Biochemist: Which surface of our target, phosphoribosylpyrophosphate synthetase from Acidimicrobiales, does the nanobody cover?

The target sequence is MDSPDTVTDAVKLLAAEGYGEDFELVGGVLQWGDRQATCTVGDVQVERLYRFEGPSDPGDEMIVFGLYDPASDTRGTLASGFGPSADPEVLDHLVGLTTRYRPMP

The starting nanobody is QLQLVESGGGLVQAGGSMRLSCAASGSGDFLWTGWHRQAPGKQRELVAAILAGIAIYDDSVKGRFTISRDNTKNTVYLQMNSLKVEDTAVYYCARFTATGTGNEFYWGQGTQVTVSS

Backbone model:
């Protein structure tokens, strides 16, 4: 079984599984398609989750999500850091996302 | 069987203080641990969490509540100061593990906090 070793590998793996859009989180809004499409981060389903430790520090951690927006029927990936240097507002959204994690049957 | 057990809730006057405790029996590793609350007729909402050693707070409690962890006792605390009637809710201890294949969400049974004017 090939587990991804890096964020880039996880994004590629998820894209092959149908999570083809590259989501960006800005102020509680997910954006994609060169910022032409958006949805509220609170409305998405979290179907995949990969956690990575950074190469040099235990506190330098990354998460990659496979997200599904049912309103637009869109799947994509969100990669984010959650170490000590992460934006506190972003960390709050990461906690919210993990509470909605529902692995696919 | 992992269990989260809350304690410390009760009745308190507005302006008062209270400390909640959450003891975990079982595994010690978490992506995050923290507290949510649910007021009557409202959805459960995040109050505070510790993620990667960083405390995160809902805006409504910043400056009044402090979350902390005692790793030797596998216990998480919520210190609540300057309590308001609006803080009345059932408070739930929560944790989320993320170990690749072991992504699990756990809730405690909840403890009632009632703030009287």
């Amino acid at each position: 079984m090939d587990s991804p070793d890096t964020v880039t590998d996880a994004v590629k793996l998820l894209a092959a599984e149908g999570y083809g859009e590259d989501f960006e989180l800005v102020g509680g809004v997910l954006q994609w398609g060169d910022r032409q499409a958006t949805c509220t981060v609170g409305d998405v389903q979290v179907e995949r989750l990969y956690r990575f430790e950074g190469p040099s520090d235990p506190g330098d951690e990354m998460i990659v999500f496979g997200l599904y927006d049912p309103a637009s029927d869109t799947r994509g990936t969100l990669a984010s850091g959650f170490g000590p240097s992460a934006d506190p507002e972003v960390l709050d959204h990461l906690v919210g996302l993990t509470t909605r994690y529902r692995p696919m049957p | 069987q992992l269990q989260l057990v809350e304690s410390g809730g009760g009745l308190v006057q507005a302006g008062g203080s209270m400390r909640l405790s959450c003891a975990a029996s079982g595994s010690g590793d978490f992506l995050w641990t923290g507290w949510h609350r649910q007021a009557p007729g409202k959805q459960r909402e995040l109050v505070a969490a510790i993620l990667a050693g960083i405390a995160i707070y809902d805006d409504s409690v910043k400056g009044r509540f402090t979350i902390s962890r005692d790793n030797t006792k596998n216990t998480v605390y919520l210190q609540m100061n300057s309590l308001k009637v609006e803080d009345t809710a059932v408070y739930y201890c929560a944790r989320f593990t993320a170990t690749g294949t072991g992504n699990e969400f756990y809730w405690g049974q909840g403890t009632q906090v009632t703030v009287s004017s």

Structural biologist: The modelled site spans a helical stretch near the target's C-terminus, neighbouring strands and several loops. All structures and binding effects here are predictions, and experiments might show something different. Numbering runs sequentially along each chain rather than by an antibody scheme.

Biochemist: Let's call the best design so far the template, and compare each mutant with it. What does W32Y in CDR1 do?

Structural biologist: It is predicted to bind worse. Tyrosine offers a smaller ring system, but neither this mutant nor the starting nanobody can be placed reliably on the target, so contacts cannot explain the result.

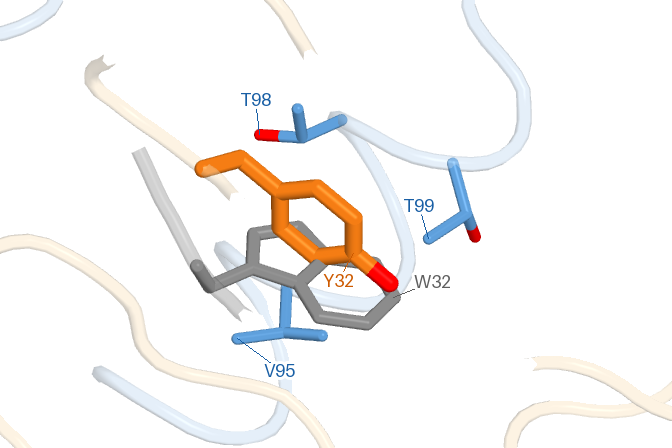
W32Y near target V95, T98 and T99, with the old side chain gray, the new one orange and target residues blue. Only one of the repeated predictions is pictured each time, with dashes for its possible hydrogen bonds; some don't hold up in repeat predictions, and the text doesn't count them.

Biochemist: And F105E in CDR3?

Structural biologist: It underperforms in silico. An aromatic side chain becomes an acid, though with the docking still uncertain I cannot say what either touches.

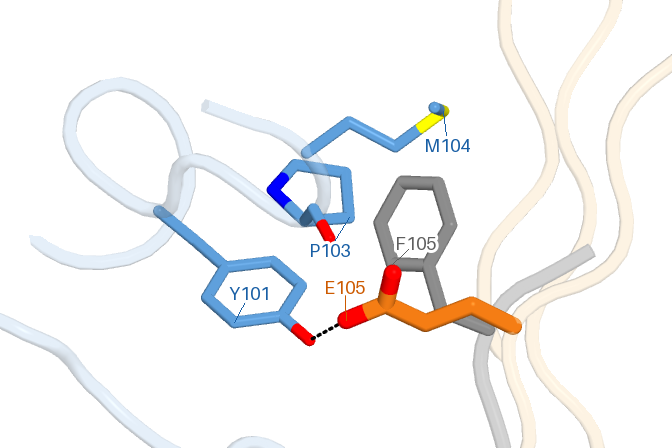
F105E near target Y101, P103 and M104, with the old binder laid onto the new pose.

Biochemist: What about W32T?

Structural biologist: Predicted affinity is lower, again without a dependable pose. Both tyrosine and the small, polar threonine fall short, which suggests that tryptophan's broad ring is useful.

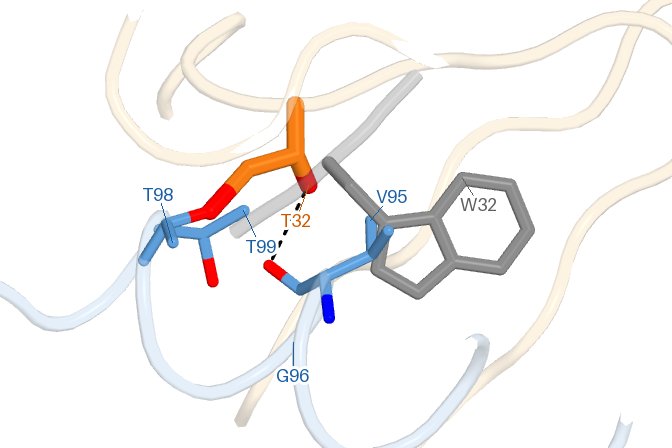
W32T near target V95, T98 and T99, with the old binder laid onto the new pose.

Biochemist: How does W32L/F96S, in CDR1 and CDR3, fare?

Structural biologist: It is expected to be a weaker binder. Two aromatic side chains go at once and the placement remains unresolved, so I cannot divide the blame. The starting design stays the template.

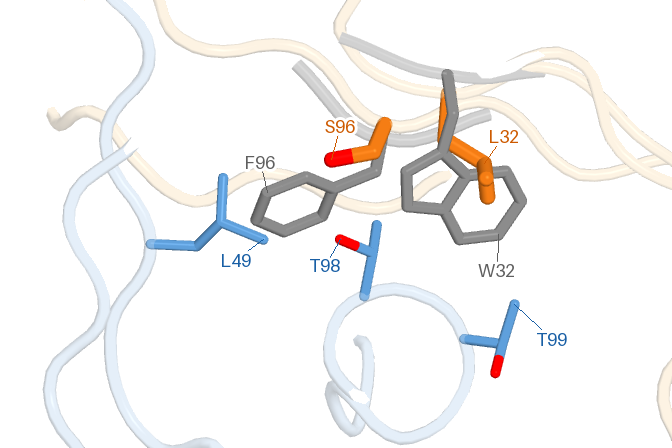
W32L/F96S near target L49, T98 and T99, with the old binder laid onto the new pose.

Biochemist: What happens with L51I/T101S/N103F, in CDR2 and CDR3?

Structural biologist: It is predicted to bind better and becomes the template. A credible pose now appears. Binder I51 rests against target F82, L91 and V95, while binder F103 lies on target L49, R51 and Y101. Binder S101 makes no lasting contact. Covering two largely hydrophobic patches plausibly settles the nanobody, but no single change can take the credit.

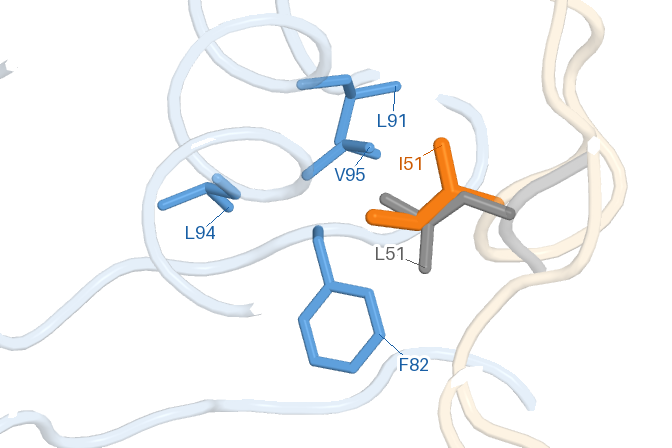
L51I with target F82, L91, L94 and V95.

Biochemist: On that template, what does F96L in CDR3 do?

Structural biologist: Predicted affinity is much lower. Binder F96 sits against target L49, T98 and Y101, and with leucine the pose becomes uncertain. Hydrophobicity alone seems insufficient, so the ring's size or flatness probably matters.

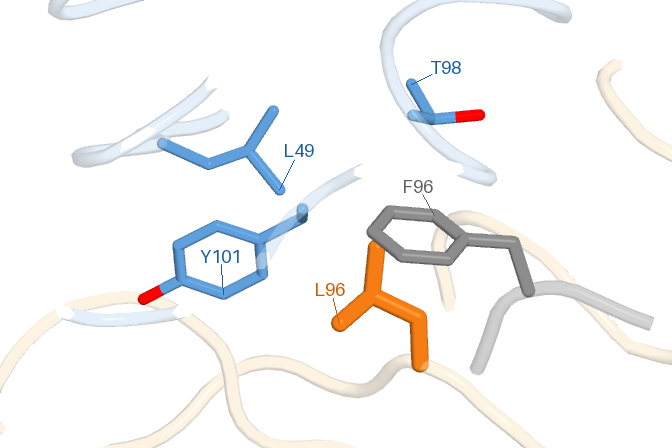
F96L with target L49, T98 and Y101.

Biochemist: And F96S?

Structural biologist: It too is predicted to bind far worse, with no reliable placement. Serine is small and polar, and presumably cannot fill the space between the target's strand and helix as phenylalanine does.

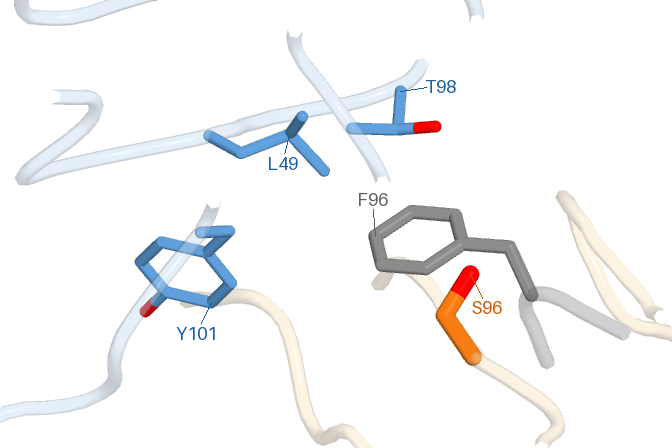
F96S with target L49, T98 and Y101.

Biochemist: What about A52K/A98R, in CDR2 and CDR3?

Structural biologist: This mutant underperforms badly in silico. In the template, binder A52 lies against target G83, while binder A98 has no consistent partner. With two long, positive side chains, the docking becomes doubtful. Bulk or charge at either position could be responsible.

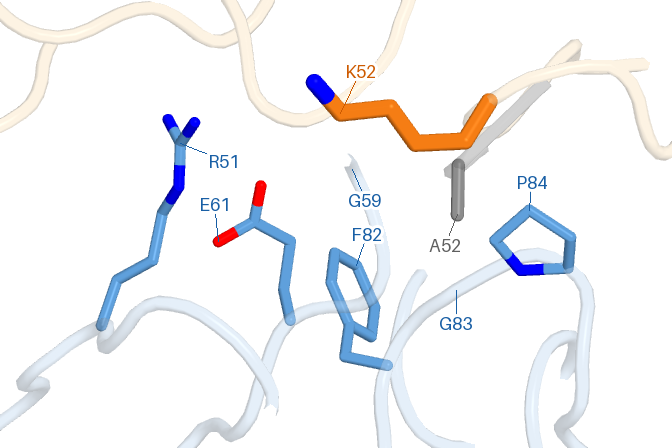
A52K with target residues including E61, F82, G83 and P84.

Biochemist: How does I54N/F96Y, in the same two loops, compare?

Structural biologist: It is expected to be a much weaker binder, and lacks a trustworthy pose. Binder I54 normally covers target P84 and L91, nonpolar partners that should suit asparagine poorly. Tyrosine adds a hydroxyl to the ring that meets target L49, T98 and Y101. Either change might do the damage.

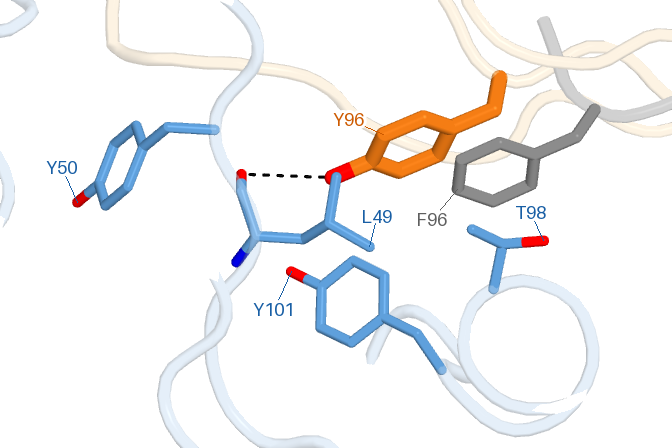
F96Y with target L49, Y50, T98 and Y101.

Biochemist: And L31Q/I54H/F105N, with a change in each CDR?

Structural biologist: Predicted affinity is far lower. In the template, binder L31 meets target R51 and F82, binder I54 meets target P84 and L91, and binder F105 meets target T99. All three become more polar, and no clear pose survives. Lost hydrophobic packing is a likely cause, though the individual effects are unknown.

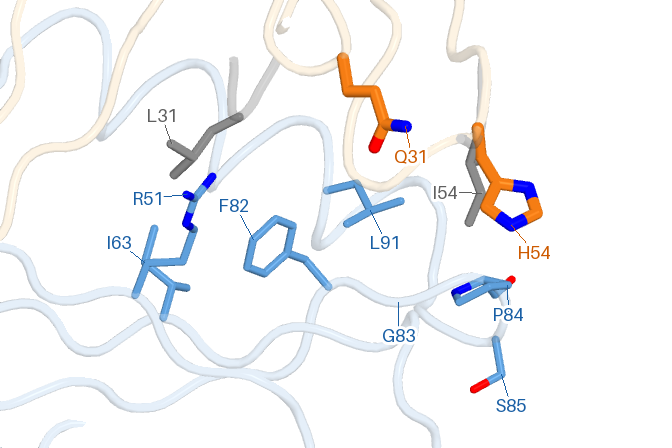
L31Q/I54H near target R51, F82, P84 and L91, with the mutant laid onto the earlier design's pose.

Biochemist: What does T97D/A98S in CDR3 do?

Structural biologist: It outperforms the template in silico, and both changes carry forward. Neither original residue touches the target steadily. Nor does the new D97, and S98 only grazes target R51. An effect on loop shape is possible, but the contacts don't explain the gain.

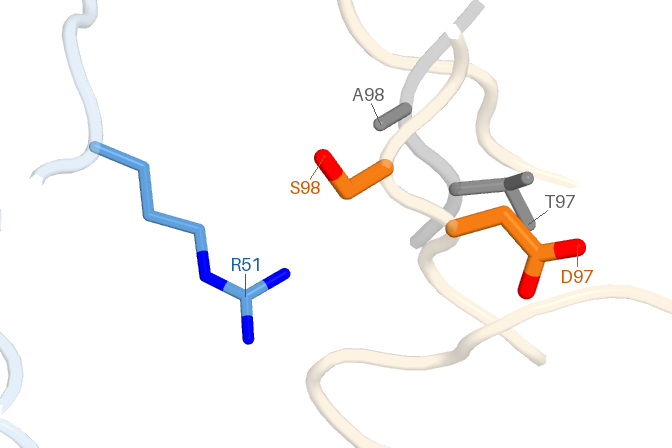
T97D/A98S with target R51.

Biochemist: What about A52K alone?

Structural biologist: It is predicted to bind far worse. Binder A52 now nestles against target F82 and G83, and lysine leaves the placement uncertain. So this change is harmful even without A98R, perhaps because such a long side chain fits poorly against that loop.

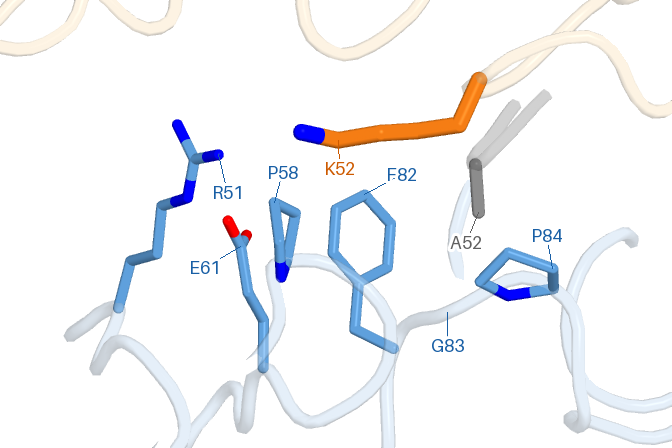
A52K near target E61, F82, G83 and P84, with the mutant laid onto the earlier design's pose.

Biochemist: And F105L in CDR3?

Structural biologist: Predicted affinity is higher, so L105 joins the template. Both side chains lean on target T99, leaving no obvious explanation in the contacts. Given the glutamate result, a compact nonpolar residue may simply fit best.

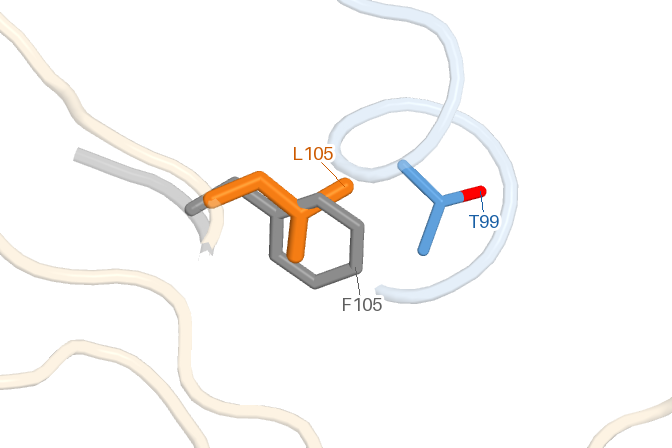
F105L with target T99.

Biochemist: How does A52D in CDR2 fare?

Structural biologist: It is expected to be a stronger binder and becomes the template. Where alanine touches target F82 and G83, aspartate rests on target P84. Elsewhere, binder W32 gains contact with target F82, and binder I54 loses target L91. Like charges also approach each other: binder D52 nears target D60, and binder D58 nears target D92. Those pairings should be unfavorable, so my inference is that the adjusted packing outweighs them.

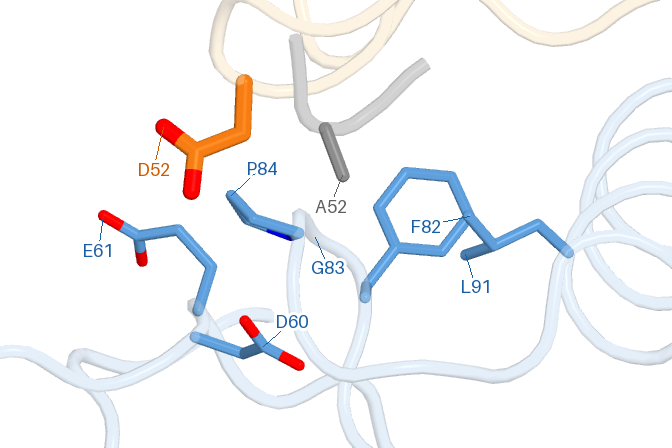
A52D with target D60, E61, F82, G83, P84 and L91.

Biochemist: What happens with L31Y in CDR1?

Structural biologist: It underperforms by a wide margin in silico. Leucine contacts both target R51 and F82. Tyrosine keeps R51 and hydrogen-bonds to it, but gives up F82. Binder W32 also loses target F82, binder D29 loses its salt bridge to target R51, and binder D52 comes close to another acid, target E61. One new hydrogen bond apparently cannot repay that disruption.

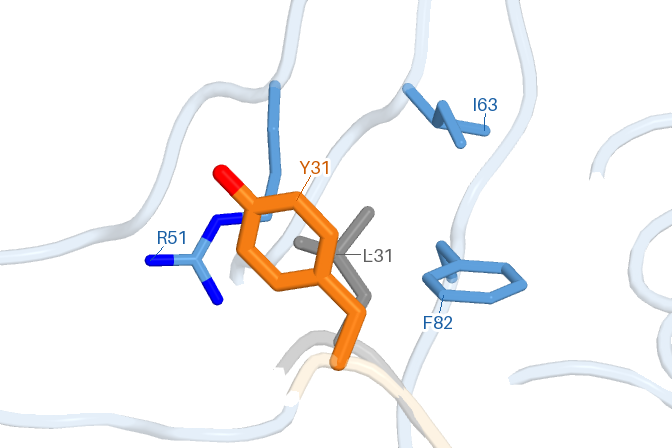
L31Y with target R51, I63 and F82.

Biochemist: And I56V in CDR2?

Structural biologist: That mutant is predicted to bind worse. Isoleucine spans P88 and L91 on the target's helix, whereas valine, one carbon smaller, reaches only L91. The extra reach seems to matter.

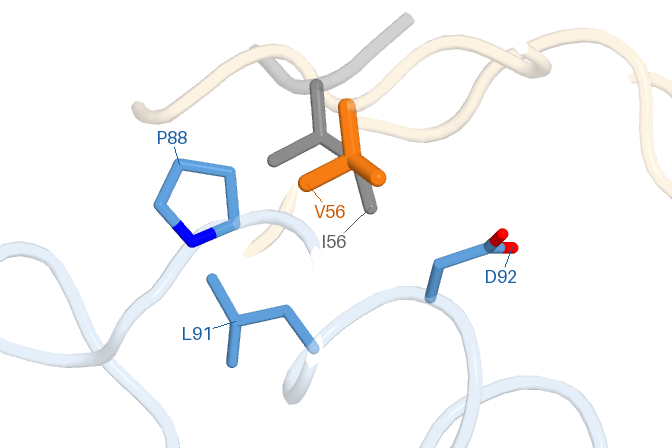
I56V with target P88, L91 and D92.

Biochemist: What does F103I in CDR3 do?

Structural biologist: Predicted affinity is much lower. The ring lies across target L49, Y50, R51 and Y101, and isoleucine retains only L49. Binder S98 settles onto target R51, but binder D29 approaches the like-charged target E53. A branched side chain probably cannot cover this surface as a flat ring does.

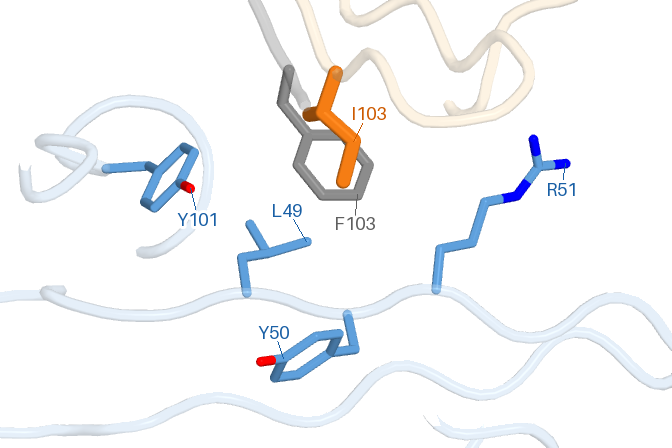
F103I with target L49, Y50, R51 and Y101.

Biochemist: What about F30M in CDR1?

Structural biologist: Predicted binding is essentially unchanged, and the template keeps F30. Either side chain merely brushes target R51, consistent with a peripheral position.

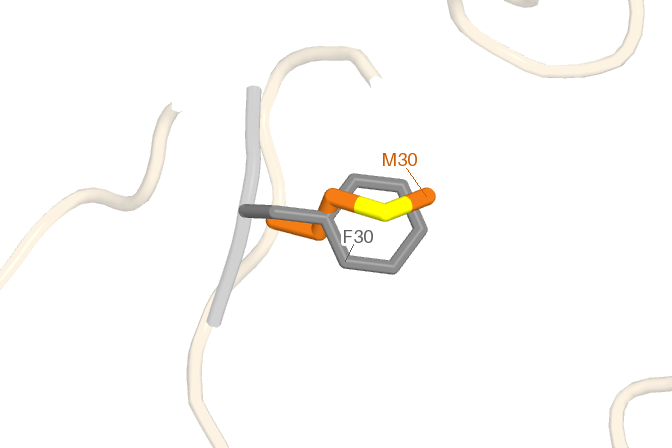
F30M, with no target residue close enough to be drawn.

Biochemist: How does I54R/I56V/S98A, in CDR2 and CDR3, compare?

Structural biologist: It is expected to be a weaker binder. Binder R54 keeps isoleucine's contact with target P84, adds a hydrogen bond to its backbone and reaches target L91. However, binder V56 loses target P88 and scarcely meets L91, while binder residue 98 still just skims target R51. Binder W32 loses target F82 and binder D52 loses target P84, although binder D58 moves away from target D92. Since I56V is unfavorable alone, it may contribute here, and arginine's own effect remains unknown.

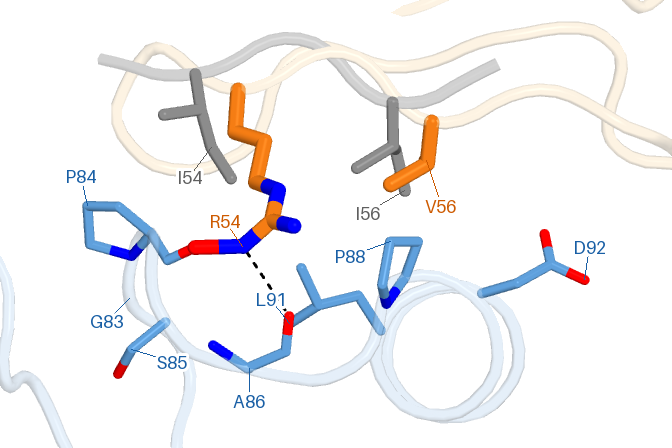
I54R/I56V with target residues including P84, P88, L91 and D92.

Biochemist: Which design comes out best overall?

Structural biologist: The template carrying L51I/A52D/T97D/A98S/T101S/N103F/F105L. It is predicted to bind far better than the start, with moderate confidence in its modelled interface.

Its sequence is QLQLVESGGGLVQAGGSMRLSCAASGSGDFLWTGWHRQAPGKQRELVAAIIDGIAIYDDSVKGRFTISRDNTKNTVYLQMNSLKVEDTAVYYCARFDSTGSGFELYWGQGTQVTVSS

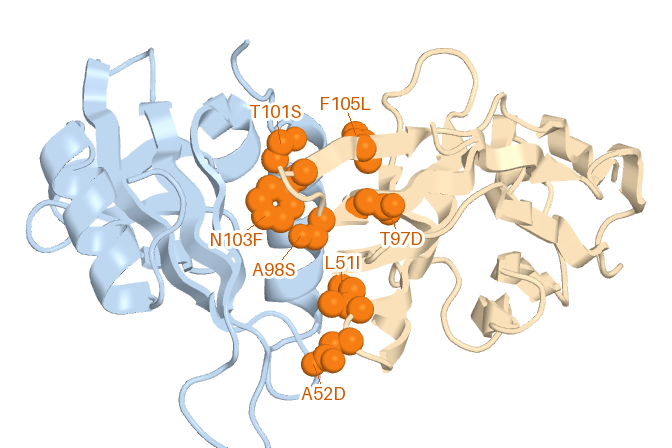
The whole final complex, with the target pale blue, the binder pale orange and side chains that differ from the start as orange spheres.

Biochemist: So what does this target want from a binder?

Structural biologist: The predictions favor broad hydrophobic coverage with closely matched shapes. Phenylalanine suits binder position 96, against target L49 and T98, and position 103, across target L49 to R51 and Y101. Tryptophan suits binder position 32, where it covers target F82, V95 and T99 and hydrogen-bonds to T98.

Around those rings, they favor aliphatic side chains. Binder L31 meets target R51 and F82, binder I51, I54 and I56 together cover target F82, P84, P88 and L91, and binder L105 meets target T99. The nanobody's framework L46 rests on target D92 and V95, and its D29 forms a salt bridge with target R51, though no mutant tests either position. At binder position 52, aspartate is preferred despite a nearby target acid.

On the binder, the predictions argue against replacing the rings at 32, 96 or 103, shortening I56, putting lysine at 52 or tyrosine at 31, and making several hydrophobic contacts polar at once. They give little reason to trade established packing for an extra hydrogen bond.